# Shaping a nanobody against a Jeotgalibaca cupin

The starting design is a nanobody that sits against a cupin type-2 domain-containing protein from Jeotgalibaca, mainly using its CDR2 and CDR3 loops.

Target sequence: MSEFVHQEDHFNPISDYSERAIAVYNDDLMAVKVRFNQLTDDRNMHQHMHQQLTYVVRGSFRFYKDDEEIVVKAGDSLLFEPHVRHGCIPLEVNSELFDIFTPMRDEFLDVTKSN

Starting nanobody: EVQLVESGGGLVQPGGSLRLSCAASGRTSSIFLMAWFRQAPGQEREFVAGILVKRGSTLYADSVRGRFTNSRDNSKNTLYLQMNSLRAEDTAVYYCAALPRGVVKLVGDPSIYAYWGQGTLVTVSS

This is the structural model for those sequences.
Amino acid sequence: MSEFVHQEDHFNPISDYSERAIAVYNDDLMAVKVRFNQLTDDRNMHQHMHQQLTYVVRGSFRFYKDDEEIVVKAGDSLLFEPHVRHGCIPLEVNSELFDIFTPMRDEFLDVTKSN
Amino acid sequence: EVQLVESGGGLVQPGGSLRLSCAASGRTSSIFLMAWFRQAPGQEREFVAGILVKRGSTLYADSVRGRFTNSRDNSKNTLYLQMNSLRAEDTAVYYCAALPRGVVKLVGDPSIYAYWGQGTLVTVSS
Repeated sequence: MSEFVHQEDHFNPISDYSERAIAVYNDDLMAVKVRFNQLTDDRNMHQHMHQQLTYVVRGSFRFYKDDEEIVVKAGDSLLFEPHVRHGCIPLEVNSELFDIFTPMRDEFLDVTKSN
Repeated sequence: EVQLVESGGGLVQPGGSLRLSCAASGRTSSIFLMAWFRQAPGQEREFVAGILVKRGSTLYADSVRGRFTNSRDNSKNTLYLQMNSLRAEDTAVYYCAALPRGVVKLVGDPSIYAYWGQGTLVTVSS
């Protein structure tokens, strides 16, 4: 059997306007998908020890990094160094991000195929 | 190649405790994830608990969270499942499983695991 078996995404709500699914992970990094089902003004500013690479899969976003902001769209990539305050709002309904964290984010671990 | 051997199953009363062991041998340095599954008669295999071998991170099915504890002795390549506050519905054959190096998405899917033990029977009855 190969190292990766195709499996369906299991999205869980993380807010009234967004949901997350684990894409894949190993000891060193974790990738997740985040979909925004509704528009919101909530930037959800936060910081973490993980370095974060963000790829915009679909739609468009306004991202905030400390006091700076930038509009990004599908195909664009962003890099956030550890502990940098950042947040975003979607500019289109159903905008989607693919976020990669290193090191792997233990707090996102979940058993996604339990009954 | 990895071989897994479970032990520690038995008969126990409701509310009791039992500790299962899974001894791994062979090319154990390649193991990324070890897990316990269980299967009651007429049921599908069900994920119980897992551990990422290198990081030590543990995962638990909701049905056992707070009652079961997964741990590993690196010096002996042995995975343990401490089962406390046992209930009749915990009755099952318990299997140890291992996933070699790679990536994971859904740990609860039995089909991703390359190696399986023979199982050890746990019976919880008054």

Numbering runs sequentially along each chain, without an antibody scheme. CDR3 lies along the target's Ile22–Tyr25 strand and reaches the loop around its Gln7. CDR2 meets the target's Tyr25, Asp27, Met104, Asp106 and Leu109, while CDR1's Phe32 rests against target Asn26 and Asp27. Every structure and outcome here is computed, with no affinity measurements behind it.

## Round 1: R55H

Does R55H mature affinity? No, it is predicted to erode it. The binder's Arg55 forms a salt bridge with target Asp106, hydrogen-bonds to the Asp27 backbone and leans on Met104. Histidine is shorter and mostly neutral, so it probably cannot fill that role in this design, and the variant has no reliable docked position.

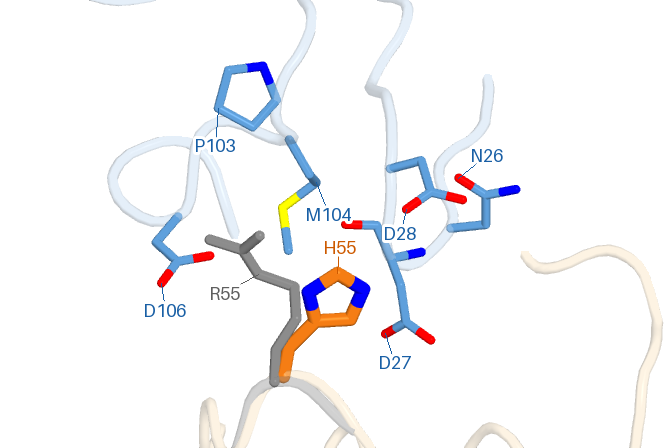
R55H overlaid on the earlier pose near target Asp27, Met104 and Asp106, with the old side chain gray, the new one orange and target residues blue. In every panel, a dashed line is a polar contact in that particular model; a bond that most other predictions lack is treated as absent in the text.

## Round 2: L59Y

Is L59Y an upgrade or a downgrade? A large predicted downgrade. Leu59 in CDR2 makes a hydrophobic contact with target Leu109. With tyrosine, no dependable complex emerges, perhaps because its rigid ring fits poorly there.

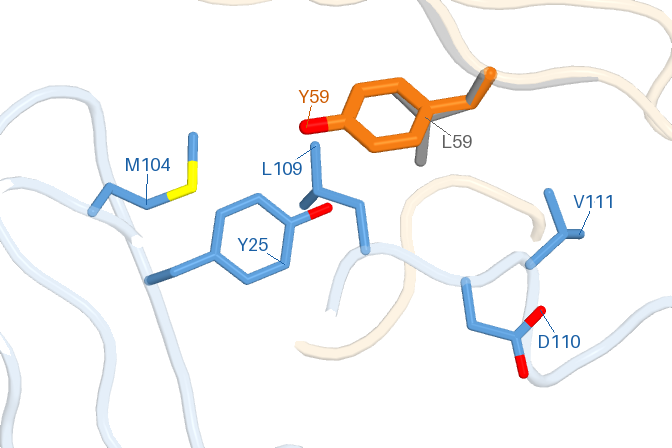
L59Y overlaid on the earlier pose, near target Leu109 and Val111.

## Round 3: V103L, L106N, G108S, I112Y

How would V103L, L106N, G108S and I112Y change the interaction? They are expected to weaken it greatly. The binder's Val103 covers target Phe4 and Val24, Leu106 lies against Gln7 and His10, and Ile112 meets Val5; Gly108 has no lasting partner. Altering these hydrophobic CDR3 contacts together may explain the uncertain docking, but no single replacement can be blamed.

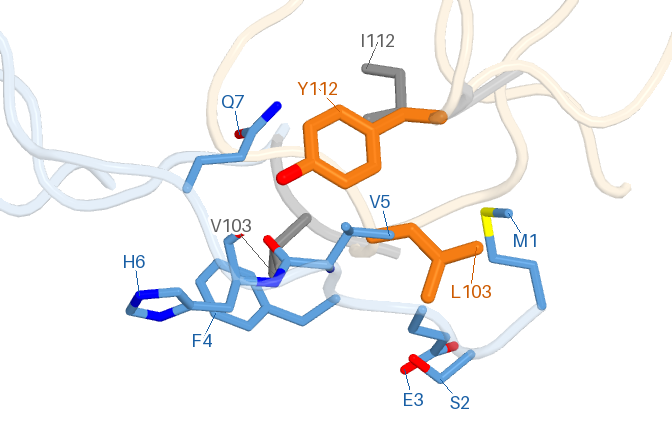
V103L and I112Y overlaid on the earlier pose, beside target Phe4 and Val5.

## Round 4: S57G, L99P, K105P, L106S

Is the variant with S57G, L99P, K105P and L106S worth pursuing? No, it is predicted to bind far worse, without a settled pose. The binder loses Ser57's hydroxyl, which bonds to target Asp106, and Lys105's charge, which pairs with target Asp9. Serine offers less surface than Leu106, and although Leu99 makes no steady contact, the new prolines could reshape CDR3.

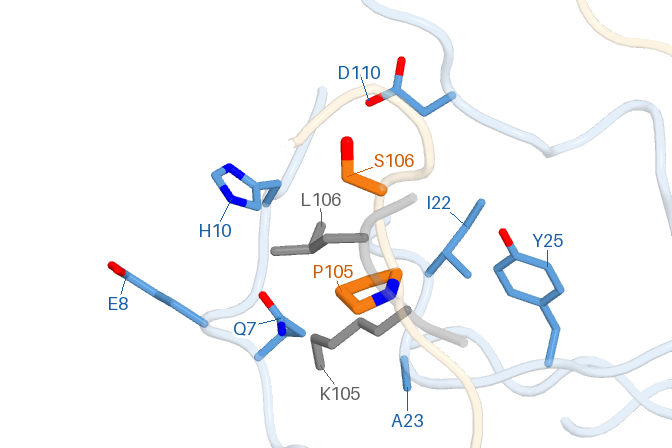
K105P and L106S near target Gln7, His10 and Ala23.

## Round 5: L52R, L59V, G102Q, V103E

Do L52R, L59V, G102Q and V103E favor binding or disfavor it? They strongly disfavor it in the prediction. Charges replace the binder's Leu52, against target Tyr25, and Val103, against Phe4 and Val24. Burying charge is costly, which may be why no convincing pose appears. Shortening Leu59 or enlarging Gly102, which only grazes the target, could also contribute.

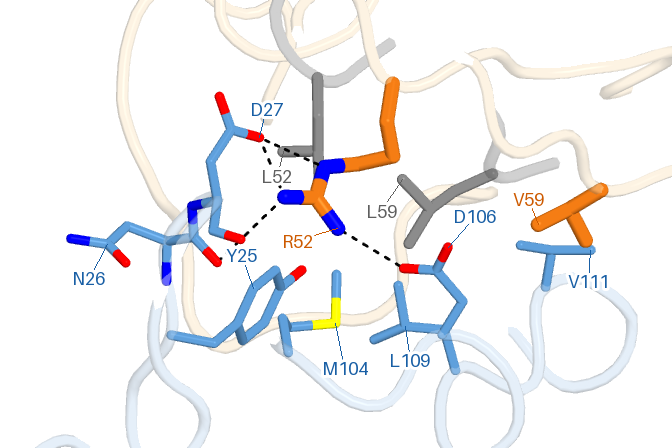
L52R and L59V near target Tyr25 and Leu109.

## Round 6: L52F, K54R, G102V, V104A

I need a binder at least as good as the best design so far. Do L52F, K54R, G102V and V104A clear that bar? No, predicted binding falls far short, and placement becomes uncertain. The binder's Leu52 and Val104 both touch target Tyr25, with Val104 also pairing backbone to backbone. Enlarging one and shrinking the other may spoil that fit, though losing Gly102's flexibility or altering Lys54 beside target Asp27 might matter too.

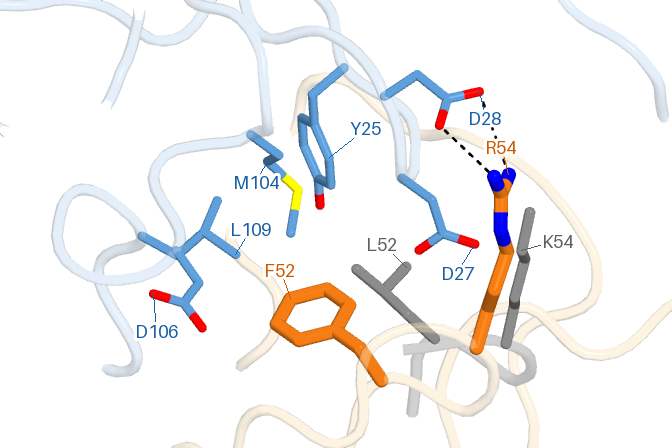
L52F and K54R near target Tyr25 and Asp27.

## Round 7: S57P

Would S57P count as affinity maturation? No, computed affinity drops sharply, and the nanobody finds no clear position. Proline cannot donate the hydrogen bond that Ser57 gives target Asp106, and it restricts the CDR2 backbone. Either effect could be responsible.

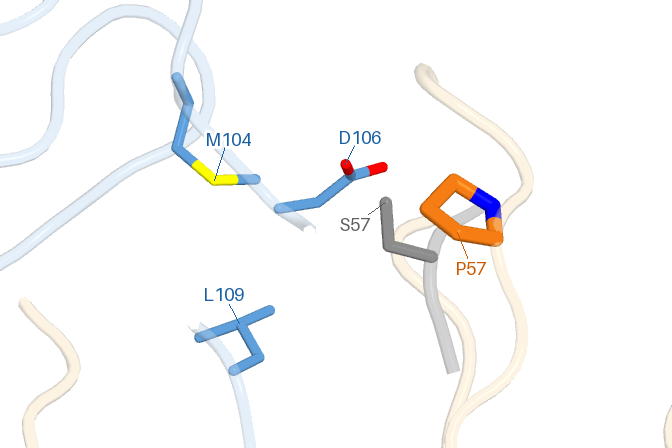
S57P near target Met104, Asp106 and Leu109.

## Round 8: S57R, V103I, K105S, I112Y

Is combining S57R, V103I, K105S and I112Y an upgrade or a downgrade? A steep downgrade, as modeled, with no trustworthy pose. Serine cannot reproduce binder Lys105's salt bridge to target Asp9 and is probably too short to reach the Ala23 backbone. The other replacements change the binder's fit at target Asp106, Phe4 and Val5, so the cause remains open.

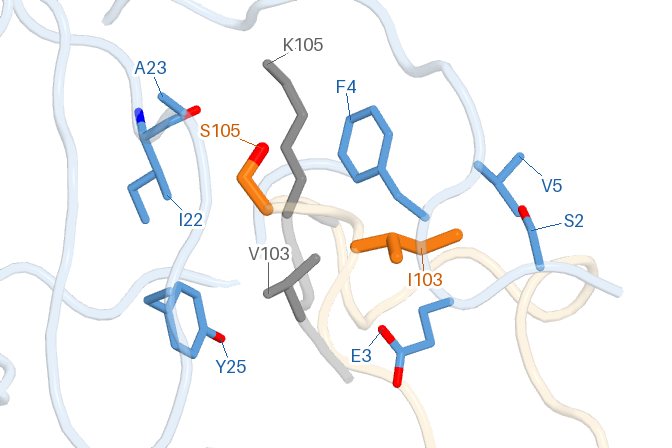
K105S and V103I overlaid on the earlier pose, near target Phe4, Ile22 and Ala23.

## Round 9: R55Y, S57D, L59F, G108Q

What would R55Y, S57D, L59F and G108Q do to the interaction? They are predicted to weaken it severely, leaving the docking unresolved. The binder gives up Arg55's positive charge and puts an acid where Ser57 bonds to target Asp106, inviting repulsion. It also brings another ring to position 59, facing target Leu109. The glutamine's role is unclear.

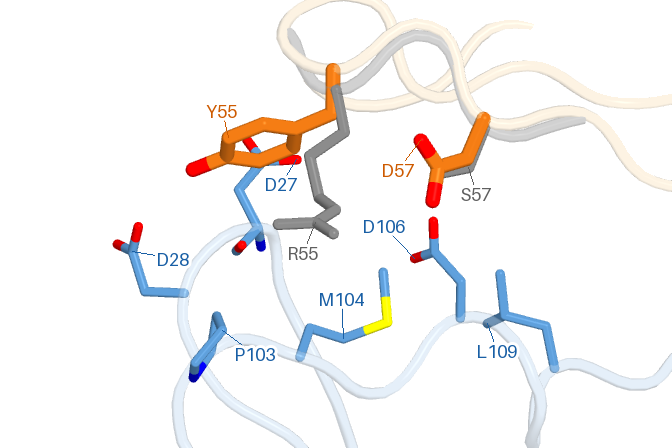
R55Y and S57D overlaid on the earlier pose, near target Asp27 and Asp106.

## Round 10: V103W

Is V103W worth pursuing? Yes, it is predicted to bind far better and becomes the best design so far. The binder's Val103 touches target Phe4 and Val24, whereas tryptophan's steady contact is with Val24. Over in CDR2, Arg55 gains a hydrogen bond to the target's Met104 backbone. The broad indole ring may seat CDR3 more firmly, though the contacts alone hardly explain so large a gain.

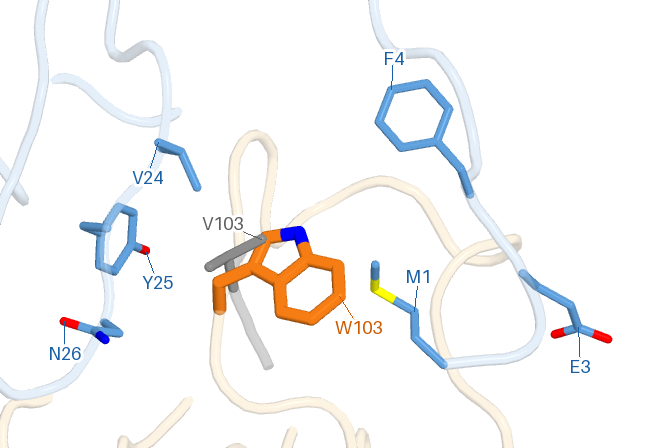
V103W near target Phe4, Val24 and Tyr25.

## Round 11: S57R, G102S, K105P, L106D

On the Trp103 design, do S57R, G102S, K105P and L106D favor binding? They heavily disfavor it, and the computed pose is unreliable. The binder's Lys105 now bonds to the backbone of target Ile22 and Ala23 while pairing with Asp9, and proline removes that amine. Leu106 turns acidic beside target Gln7, Ser57 grows beside Asp106, and Gly102 stiffens. Any of these could contribute.

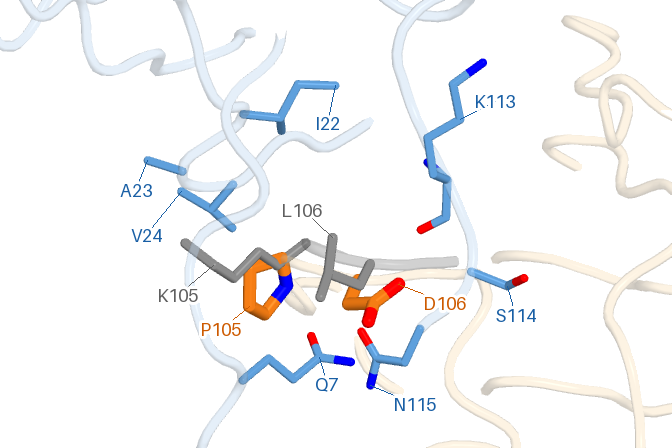
K105P and L106D overlaid on the earlier pose, near target Gln7, Ile22 and Ala23.

## Round 12: L106E

Does L106E at least match the best design so far? No, its predicted binding falls well below it. The binder's Leu106 rests against target Gln7 and hydrogen-bonds to it through its own backbone. Glutamate merely brushes Gln7 and His10. This spot seems to prefer a nonpolar side chain, which may also hold the backbone in place.

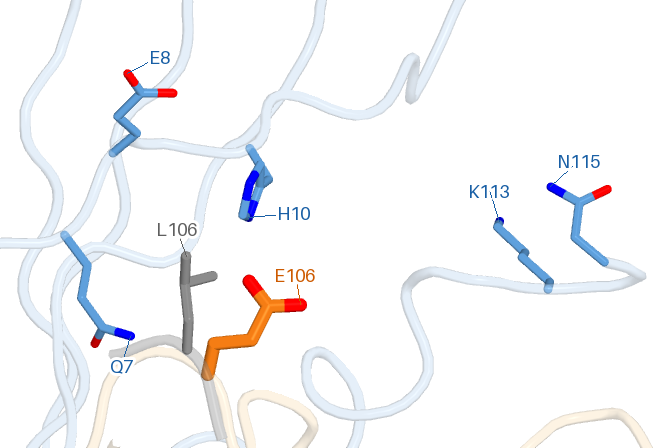
L106E near target Gln7, Glu8 and His10.

## Round 13: V104Y, K105S, L106H, D109Y

Do V104Y, K105S, L106H and D109Y mature affinity? No, they are expected to erode it badly, and no credible complex results. They rewrite the CDR3 stretch that grips target Tyr25, Asp9 and Gln7. Added rings, a missing lysine charge and the loss of binder Asp109's hydrogen bond to Gln7 are all plausible causes.

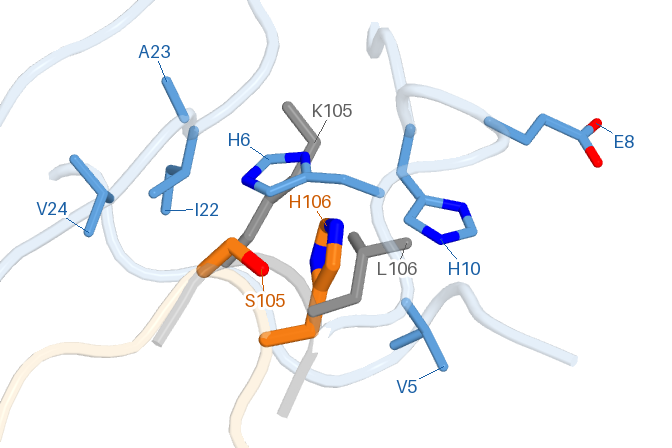
K105S and L106H near target His10, Ile22 and Ala23.

## Round 14: D109E

Is D109E an upgrade or a downgrade? A predicted downgrade. The binder's Asp109 hydrogen-bonds to target Gln7, while glutamate only skims it. The charge is unchanged, so the extra carbon probably carries the carboxylate out of position.

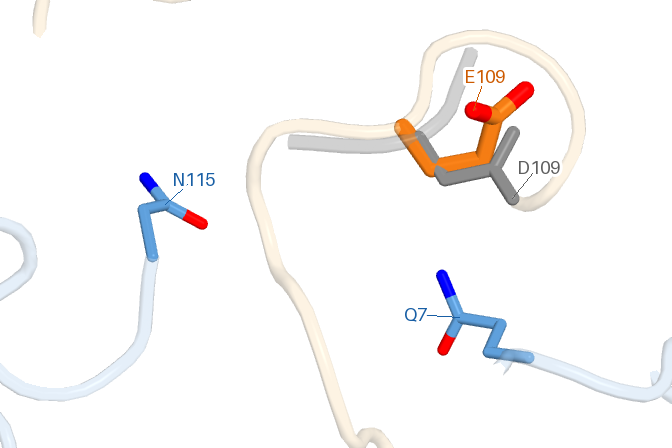
D109E near target Gln7 and Asn115.

## Round 15: K54R, R55H, G108D, S111Y

How would K54R, R55H, G108D and S111Y change the interaction? They are predicted to strengthen it, and all are carried forward alongside Trp103. Where the binder's Gly108 had no steady partner, Asp108 lies against target Thr112 and Lys113 and bonds to the Lys113 backbone. His55 gives up arginine's salt bridge and hydrogen bonds but still nestles against target Asp27, Met104 and Asp106. Arg54 loosens its contact with target Asp27, and Tyr111, like the serine before it, only grazes target Val5.

The new hold on the target's tail is a tempting explanation, but nothing isolates it. R55H hurt alone in round 1, so its cost may be offset here or depend on its surroundings.

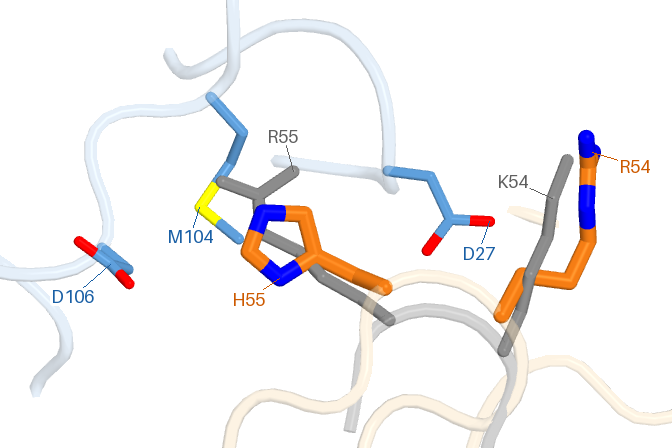
R55H and K54R near target Asp27, Met104 and Asp106.

## Round 16: W103V

Is W103V worth pursuing? No, it is predicted to bind far worse. In the best design so far, Trp103 covers both target Phe4 and Val24, and restoring valine leaves no well-defined pose. Together with round 10, this suggests that the large ring helps anchor the interface.

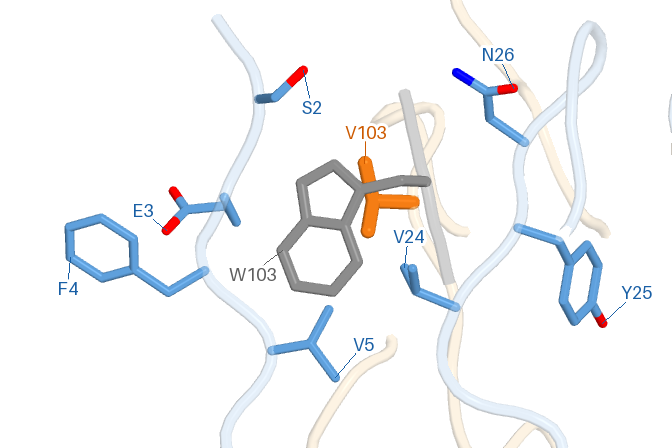
W103V near target Phe4 and Val24.

## What this target wants

The best design comes from round 15 and carries K54R, R55H, V103W, G108D and S111Y. It is predicted to bind far better than the start, with moderate confidence in its interface.

Final nanobody: EVQLVESGGGLVQPGGSLRLSCAASGRTSSIFLMAWFRQAPGQEREFVAGILVRHGSTLYADSVRGRFTNSRDNSKNTLYLQMNSLRAEDTAVYYCAALPRGWVKLVDDPYIYAYWGQGTLVTVSS

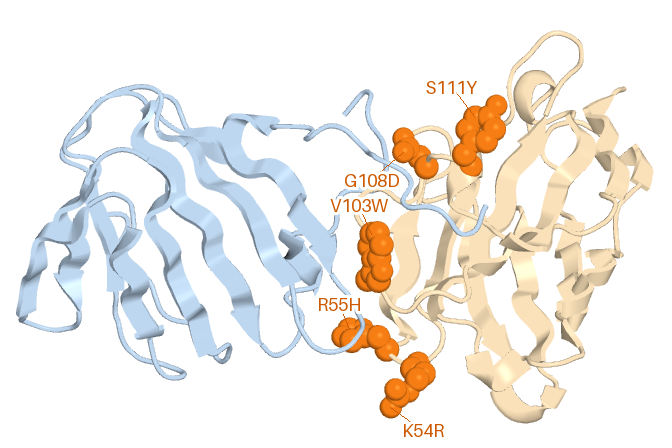
The final complex, with the target pale blue, the binder pale orange and side chains that differ from the start as orange spheres.

The predictions favor an interface centered on CDR3. The clearest preferences are a large aromatic, Trp103, over target Phe4 and Val24, and nonpolar Leu106 and short, acidic Asp109 near target Gln7. The binder's Val104 pairs with target Tyr25, and its long, positive Lys105 reaches Asp9 and the Ile22–Ala23 backbone, though neither is tested alone.

Around that core, the modeled binder sets hydrophobic Leu52 against target Tyr25, Ile112 against Val5, and Phe47, Leu59 and Val107 against Val111. Its Asp108 holds the target's tail. Position 55 depends on context: arginine fares better at the start, yet histidine serves in the final combination.

The predictions discourage proline at 57, tyrosine at 59, glutamate at 106 or 109, and a return to valine at 103. Every combination that replaces Lys105 or Leu106 also fares much worse.